Single and paired swaps in a nanobody against a Limosilactobacillus glycosyltransferase

The target was a glycosyltransferase from Limosilactobacillus, possibly just one domain of the protein, and the binder was a 118-residue nanobody.

Target sequence: MKNKSYPPFSVLMSVYKNEKAQYLDASLKSIENQSIIPNEIVLVEDGPLTKDLYRVIDTHKNRFSENFKIVALNKNQGLGNALRIGTKYVSTNWIARMDTDDIAAPNRFELQLREIKKSTIGSYRRPSR

Starting nanobody: QVQLVESGGGLVQAGGSLRLSCAASGSTSRIFRMGWYRQAPGKERELVAAIIWRGDSTYYADSVKGRFTISRDNAKNTVYLQMNSLKPEDTAVYYCAANLPGNPNPYWGQGTQVTVSS

A model of the two together, with the target as the first chain:
Amino acid sequence: MKNKSYPPFSVLMSVYKNEKAQYLDASLKSIENQSIIPNEIVLVEDGPLTKDLYRVIDTHKNRFSENFKIVALNKNQGLGNALRIGTKYVSTNWIARMDTDDIAAPNRFELQLREIKKSTIGSYRRPSR
Amino acid sequence: QVQLVESGGGLVQAGGSLRLSCAASGSTSRIFRMGWYRQAPGKERELVAAIIWRGDSTYYADSVKGRFTISRDNAKNTVYLQMNSLKPEDTAVYYCAANLPGNPNPYWGQGTQVTVSS
């Protein structure tokens, strides 16, 4: 087997109250089942959520522990603002954006890190570190 | 700081079964996920099965669903892969891996060869 090493990366997501809990659960499971694991998941709660969404979030936070970061906003600010706020809580140089209703193929993040300029996520290097 | 010791590979006829074992030692309290990868010559490494260490969540690649079962023994810090109804296309080196939070790169076992003859 080739000895491949990948840089640390973060998954950034934003969820608001109209999201279906089943979709969020499936999306988070697809991240957990990737061929490489993100250093952290940053999930922005874009305003108050439904009880079912909170239950899904709690389940996945318990699995990923301190590396599952929740950024709770008091009111819905829209996807762009929510993601911009969430970026402030990312601690790695690479960000993979993931919609809460998307299912990532099992090797998606591995392929994206190999092929940085072909990423389906708005990838950029964060020099602030 | 995690060591993985694999066993159970070998040669088996198609339709047969093998059970792989992977014992983890060292700083195992932070393990998030353990799993089995495989790589055949000239092919990409693929995640075959995984188990989330806290909880009961398991994953299987489509190519092995219904034939392979991943399980764990928490007292022994050991994960198992029961491989049934083996096919020649299951022939590969199988690697145990342990993922810790905060590192996309798992700790790897040494690999064990599984060869399925037709």

The site consisted mainly of loops, including the target's N-terminus and its Q34 to N39 stretch, along with helical residues such as E32, R63 and F64. Numbering is sequential along each chain rather than by an antibody scheme. All structures and binding effects were predicted from computer models, not measured. Each design was compared with the parent sequence, meaning the best design up to that point.

1. Introducing S57->D in CDR2 and P104->N in CDR3 increased predicted affinity. S57 had only grazed target R63, whereas D57 formed salt bridges with target K29 and R63, despite lying near the like-charged target E32. P104 had rested against target P8 and F9; N104 instead contacted target I36 and hydrogen-bonded to target N39 and the P7 backbone. Either set of polar contacts could explain the gain. This design became the parent sequence.

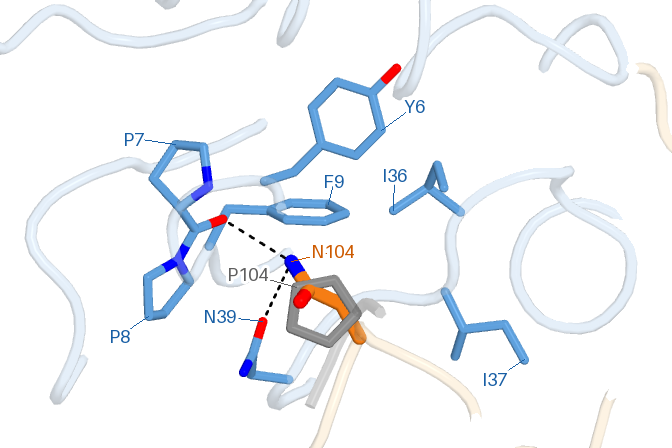
Binder P104->N near target P7, P8, F9, I36 and N39, with the old side chain gray, the new one orange and target residues blue. Dashes in these pictures mark polar contacts in a single prediction; the discussion ignores those that don't recur across predictions.

2. I52->R in CDR2 with N99->L in CDR3 left a much weaker predicted binder. I52 had lain against target R63 and N99 against target I37, but the variant could not be placed reliably on the target. An arginine beside R63 may have been repelled, although the swaps were not tested separately.

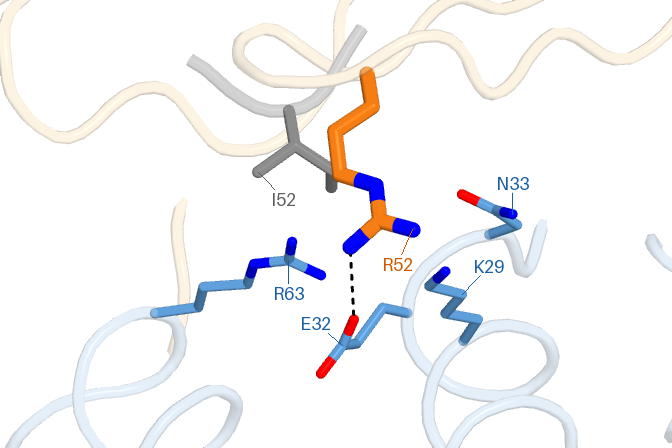
Binder I52->R with target K29, E32, N33 and R63.

3. I52->L in CDR2 was expected to lower affinity. Leucine touched target R63 just as isoleucine had, so the contacts did not explain the loss. The branching of the side chain may have mattered.

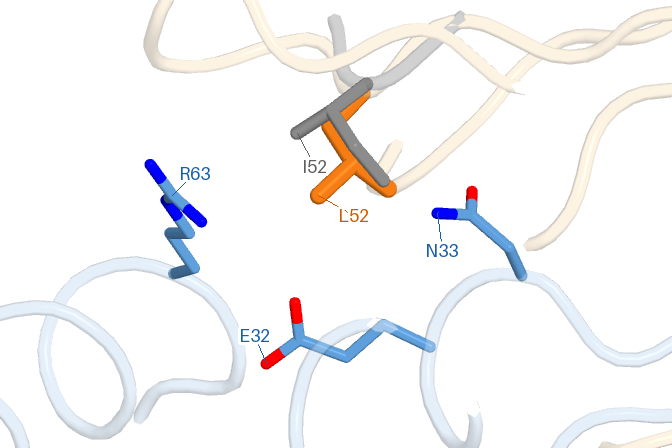
Binder I52->L with target E32, N33 and R63.

4. According to the model, N104->R in CDR3 likely diminished binding. Arginine hydrogen-bonded to the target Y6 backbone and lay along P7 and P8, but gave up asparagine's contact with I36 and its bonds to P7 and N39. The long, charged side chain apparently fitted poorly where the small amide had sat. The swap was dropped.

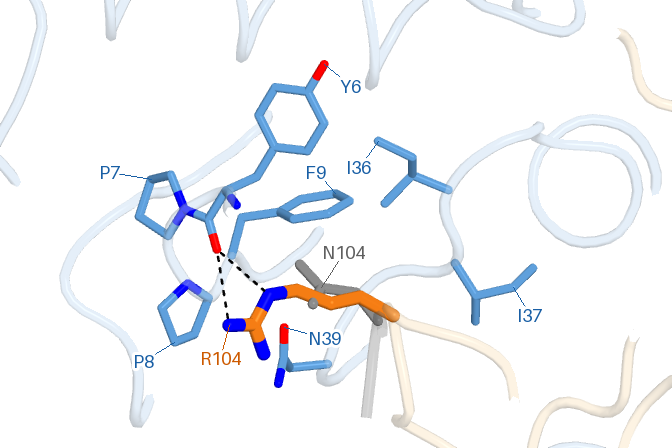
Binder N104->R with target Y6, P7, P8, I36 and N39.

5. The predicted effect of Y59->T in CDR2 with N105->L in CDR3 was to weaken binding. Threonine kept tyrosine's contact with target N33 but no longer reached target P106. Leucine stayed against target S5 but, lacking an amide, lost the hydrogen bond to the target Y6 backbone. Either loss could have been responsible.

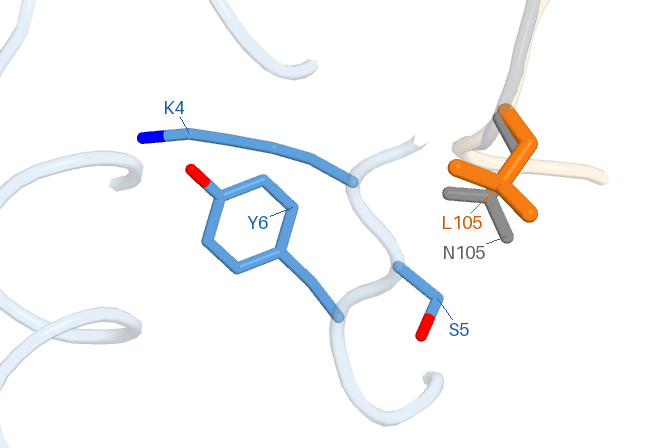
Binder N105->L with target K4, S5 and Y6.

6. For G102->E in CDR3, the computed verdict was an impaired binder. The glycine backbone had hydrogen-bonded to target N39 and N67. With glutamate only the N39 bond remained, and the acidic side chain found no partner, suggesting that it constrained the loop for no return.

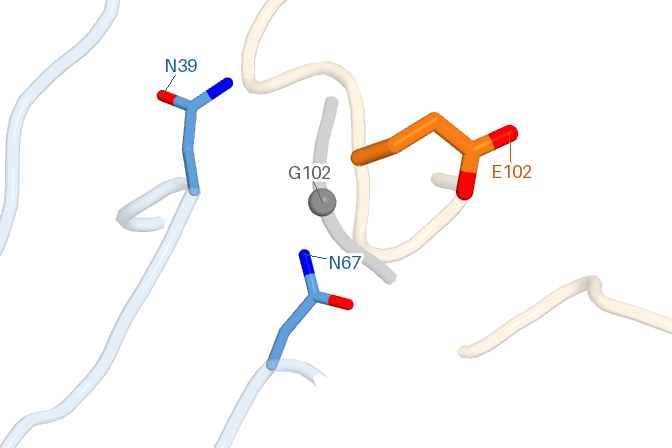
Binder G102->E with target N39 and N67.

7. Introducing R33->V in CDR1 and G102->P in CDR3 sharply decreased predicted affinity. The model found no dependable binding arrangement. In the parent sequence, R33 had touched target I37 and hydrogen-bonded to the backbone of target E32 and Q34, bonds that a valine side chain cannot make. Proline may also have distorted the loop that G102 had linked to target N39 and N67.

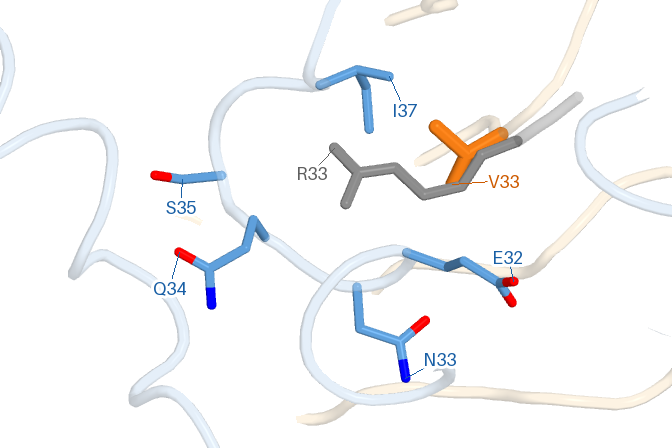
Binder R33->V with target E32, Q34 and I37.

8. R54->K with D56->G, both in CDR2, produced a stronger predicted binder. R54 had made no lasting contact, whereas K54 settled against target N62 and R63 and hydrogen-bonded to the N62 backbone. Position 56 had no stable partner before or after. Lysine supplied the visible new contacts, but glycine may have helped the loop bend into place. Both swaps entered the parent sequence.

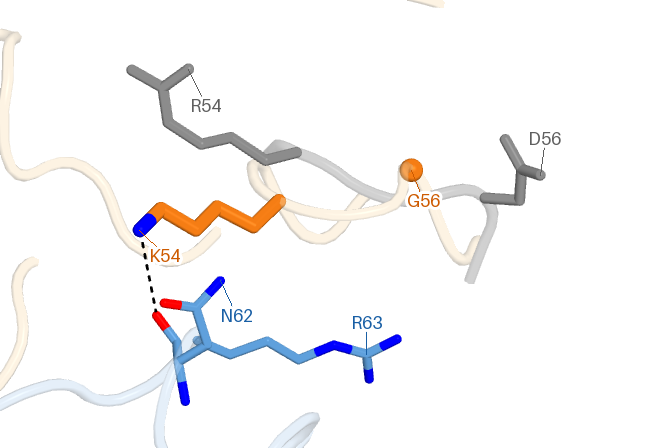
Binder R54->K and D56->G with target N62 and R63.

9. N104->Q in CDR3 was expected to raise affinity. Glutamine retained the hydrogen bonds to target P7 and N39 and the contact with I36, and also reached target F9. Its extra methylene apparently added nonpolar contact while preserving the amide's bonds, although binder G102 lost its bond to target N67. The swap was carried forward.

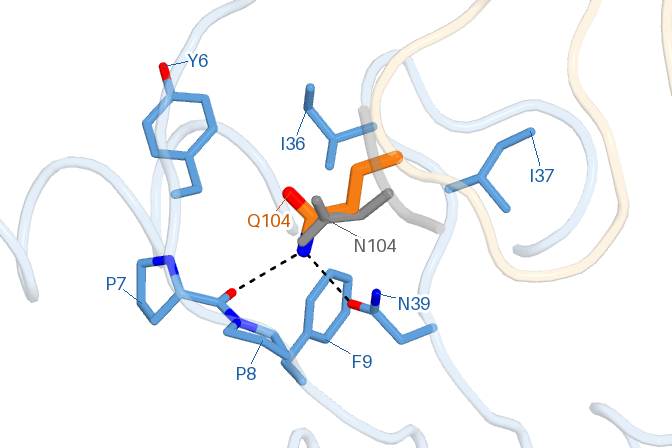
Binder N104->Q with target P7, F9, I36 and N39.

10. In the model, Y59->H in CDR2 with G102->P in CDR3 likely reduced binding. The smaller histidine ring touched target N33 but missed target P106. Proline kept the backbone bond to target N39 and, with binder P101, gained contact with target N67. Elsewhere, binder K54 lost a backbone bond to target R63, and binder Q104 fitted less closely against N39. The cost could not be assigned to either swap.

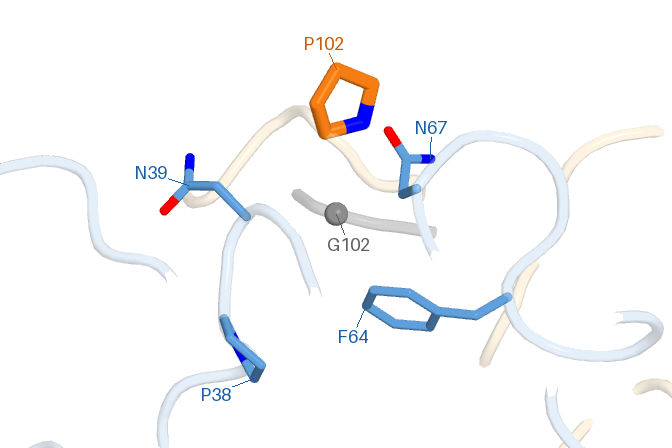
Binder G102->P with target P38, N39, F64 and N67.

11. G55->L in CDR2 with P106->H in CDR3 greatly weakened predicted binding. Both original residues had only skimmed the target. L55 now pressed against target R63, while H106 touched target I36 and made a backbone bond to target N3. However, binder K54 lost its hold on R63, and binder D57 lost its salt bridge to target K29. The added bulk may have displaced CDR2, outweighing the new contacts.

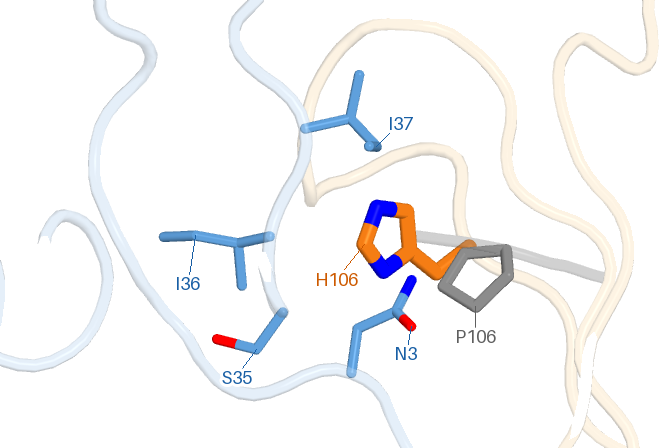
Binder P106->H with target N3, S35, I36 and I37.

12. For N105->D in CDR3, the computed verdict was a roughly equivalent binder. Asparagine had rested on target N3, whereas aspartate merely brushed target N3 and K4 and formed no salt bridge. Binder R45 moved off target K4, shedding both a contact and a like-charge pairing, which may have balanced out. The parent sequence was retained.

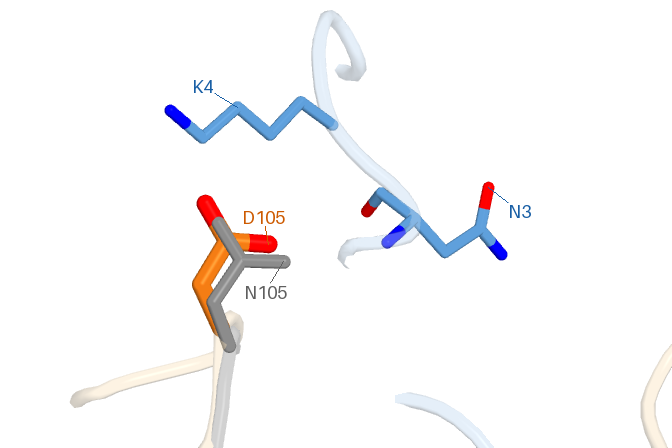
Binder N105->D with target N3 and K4.

13. Introducing Y59->K in CDR2 decreased predicted affinity. Like threonine and histidine, lysine touched target N33 but not target P106, and this time the swap stood alone. The framework also lost the bond from Y37 to the target S35 backbone and the salt bridges from E44 to target K4 and R114. Tyrosine's broad ring may therefore have helped seat the whole nanobody.

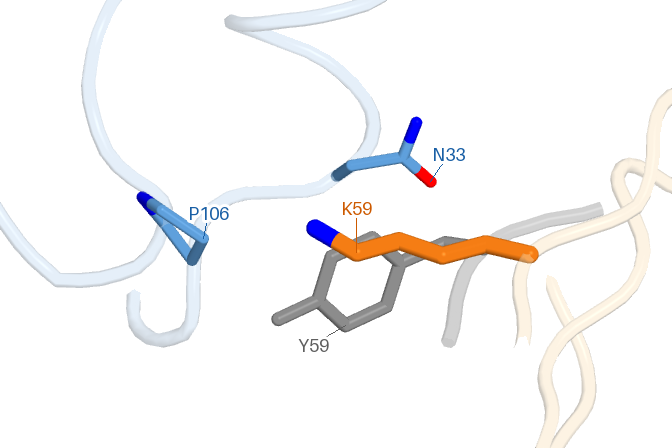
Binder Y59->K with target N33 and P106.

14. G102->S in CDR3 left a weaker predicted binder. The backbone bond to target N39 disappeared, serine made only glancing contact with target P38, N39 and N67, and binder Q104 sat less snugly against N39. Even a small side chain seemed to disturb this part of the loop.

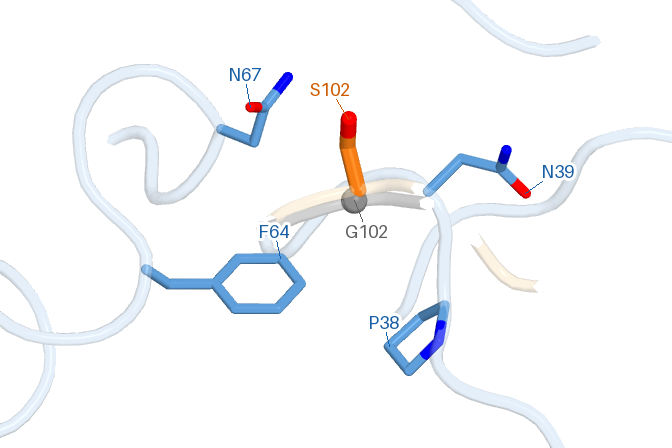
Binder G102->S with target P38, N39, F64 and N67.

15. K54->R in CDR2 with Q104->P in CDR3, both returns to starting residues, was expected to lower affinity substantially. Arginine hardly reached target N62 and R63, losing the hydrogen bonds made by K54. Proline returned to target P8 and F9, with no amide to bond to P7 or N39. The result was consistent with those bonds mattering, without separating the two positions.

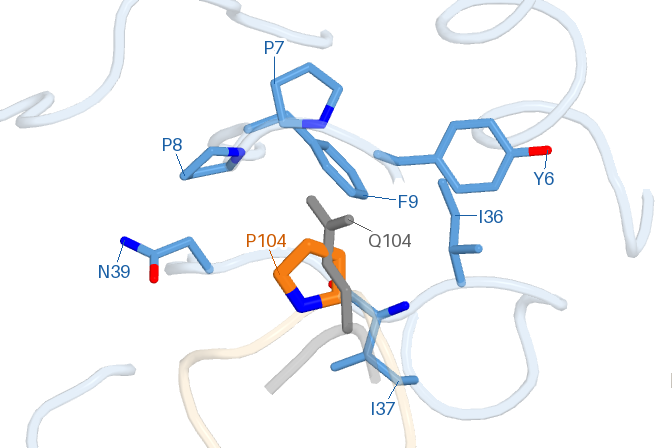
Binder Q104->P with target P7, P8, F9, I36 and N39.

16. According to the model, F32->E in CDR1 with P106->R in CDR3 likely diminished binding severely. No trustworthy complex emerged. Binder F32 had nestled among target E32, I37, R63 and F64, whereas binder P106 had only grazed target N3. Replacing the ring with a negative charge in a partly nonpolar patch, beside a target glutamate, was a plausible cause, though the arginine may have contributed.

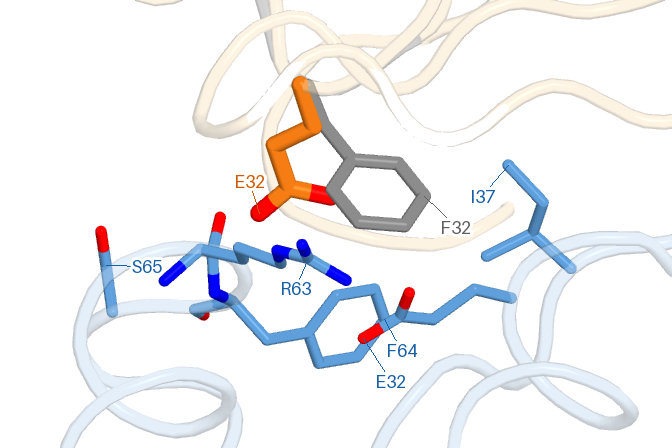
Binder F32->E, laid onto the parent sequence's pose, with target E32, I37, R63 and F64.

Design 9 was the best overall, differing from the start by R54->K, D56->G, S57->D and P104->Q. Its interface was modelled with confidence, and its predicted binding was far better than that of the starting nanobody.

Final sequence: QVQLVESGGGLVQAGGSLRLSCAASGSTSRIFRMGWYRQAPGKERELVAAIIWKGGDTYYADSVKGRFTISRDNAKNTVYLQMNSLKPEDTAVYYCAANLPGNQNPYWGQGTQVTVSS

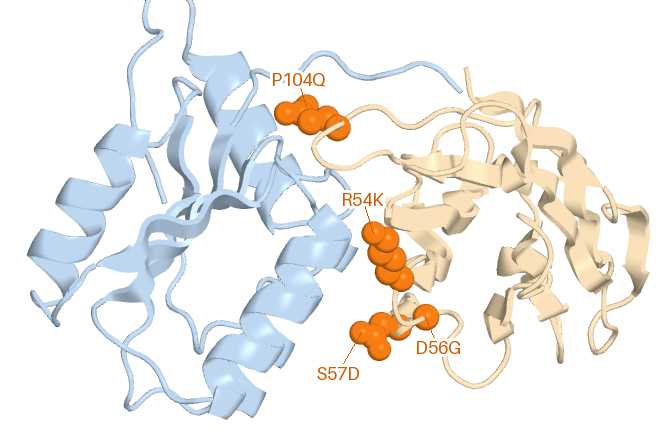
The final complex, with the target pale blue, the binder pale orange and side chains that differ from the start as orange spheres.

The predictions favored a binder that gripped the region around target R63 with CDR2 and the target's P7, F9, I36 and N39 with CDR3. The clearest preferences came from single swaps: a neutral amide at binder position 104, with glutamine ahead of asparagine; glycine at 102; isoleucine over leucine at 52; and tyrosine at 59, spanning target N33 and P106. Paired swaps supported, less directly, an acidic residue at 57 between target K29 and R63, lysine at 54 accompanied by glycine at 56, an aromatic ring at 32, and arginine at 33 to bond with the target backbone. Framework Y37 and E44 added polar contacts but were never varied, and position 105 accepted either asparagine or aspartate.

The predictions argued against a side chain at binder position 102, arginine at 104 and loss of the tyrosine at 59. With less certainty, they also disfavored charge at 32 or 52 and added bulk at 55 or 106. New contacts were of little predicted value when established ones were lost in exchange.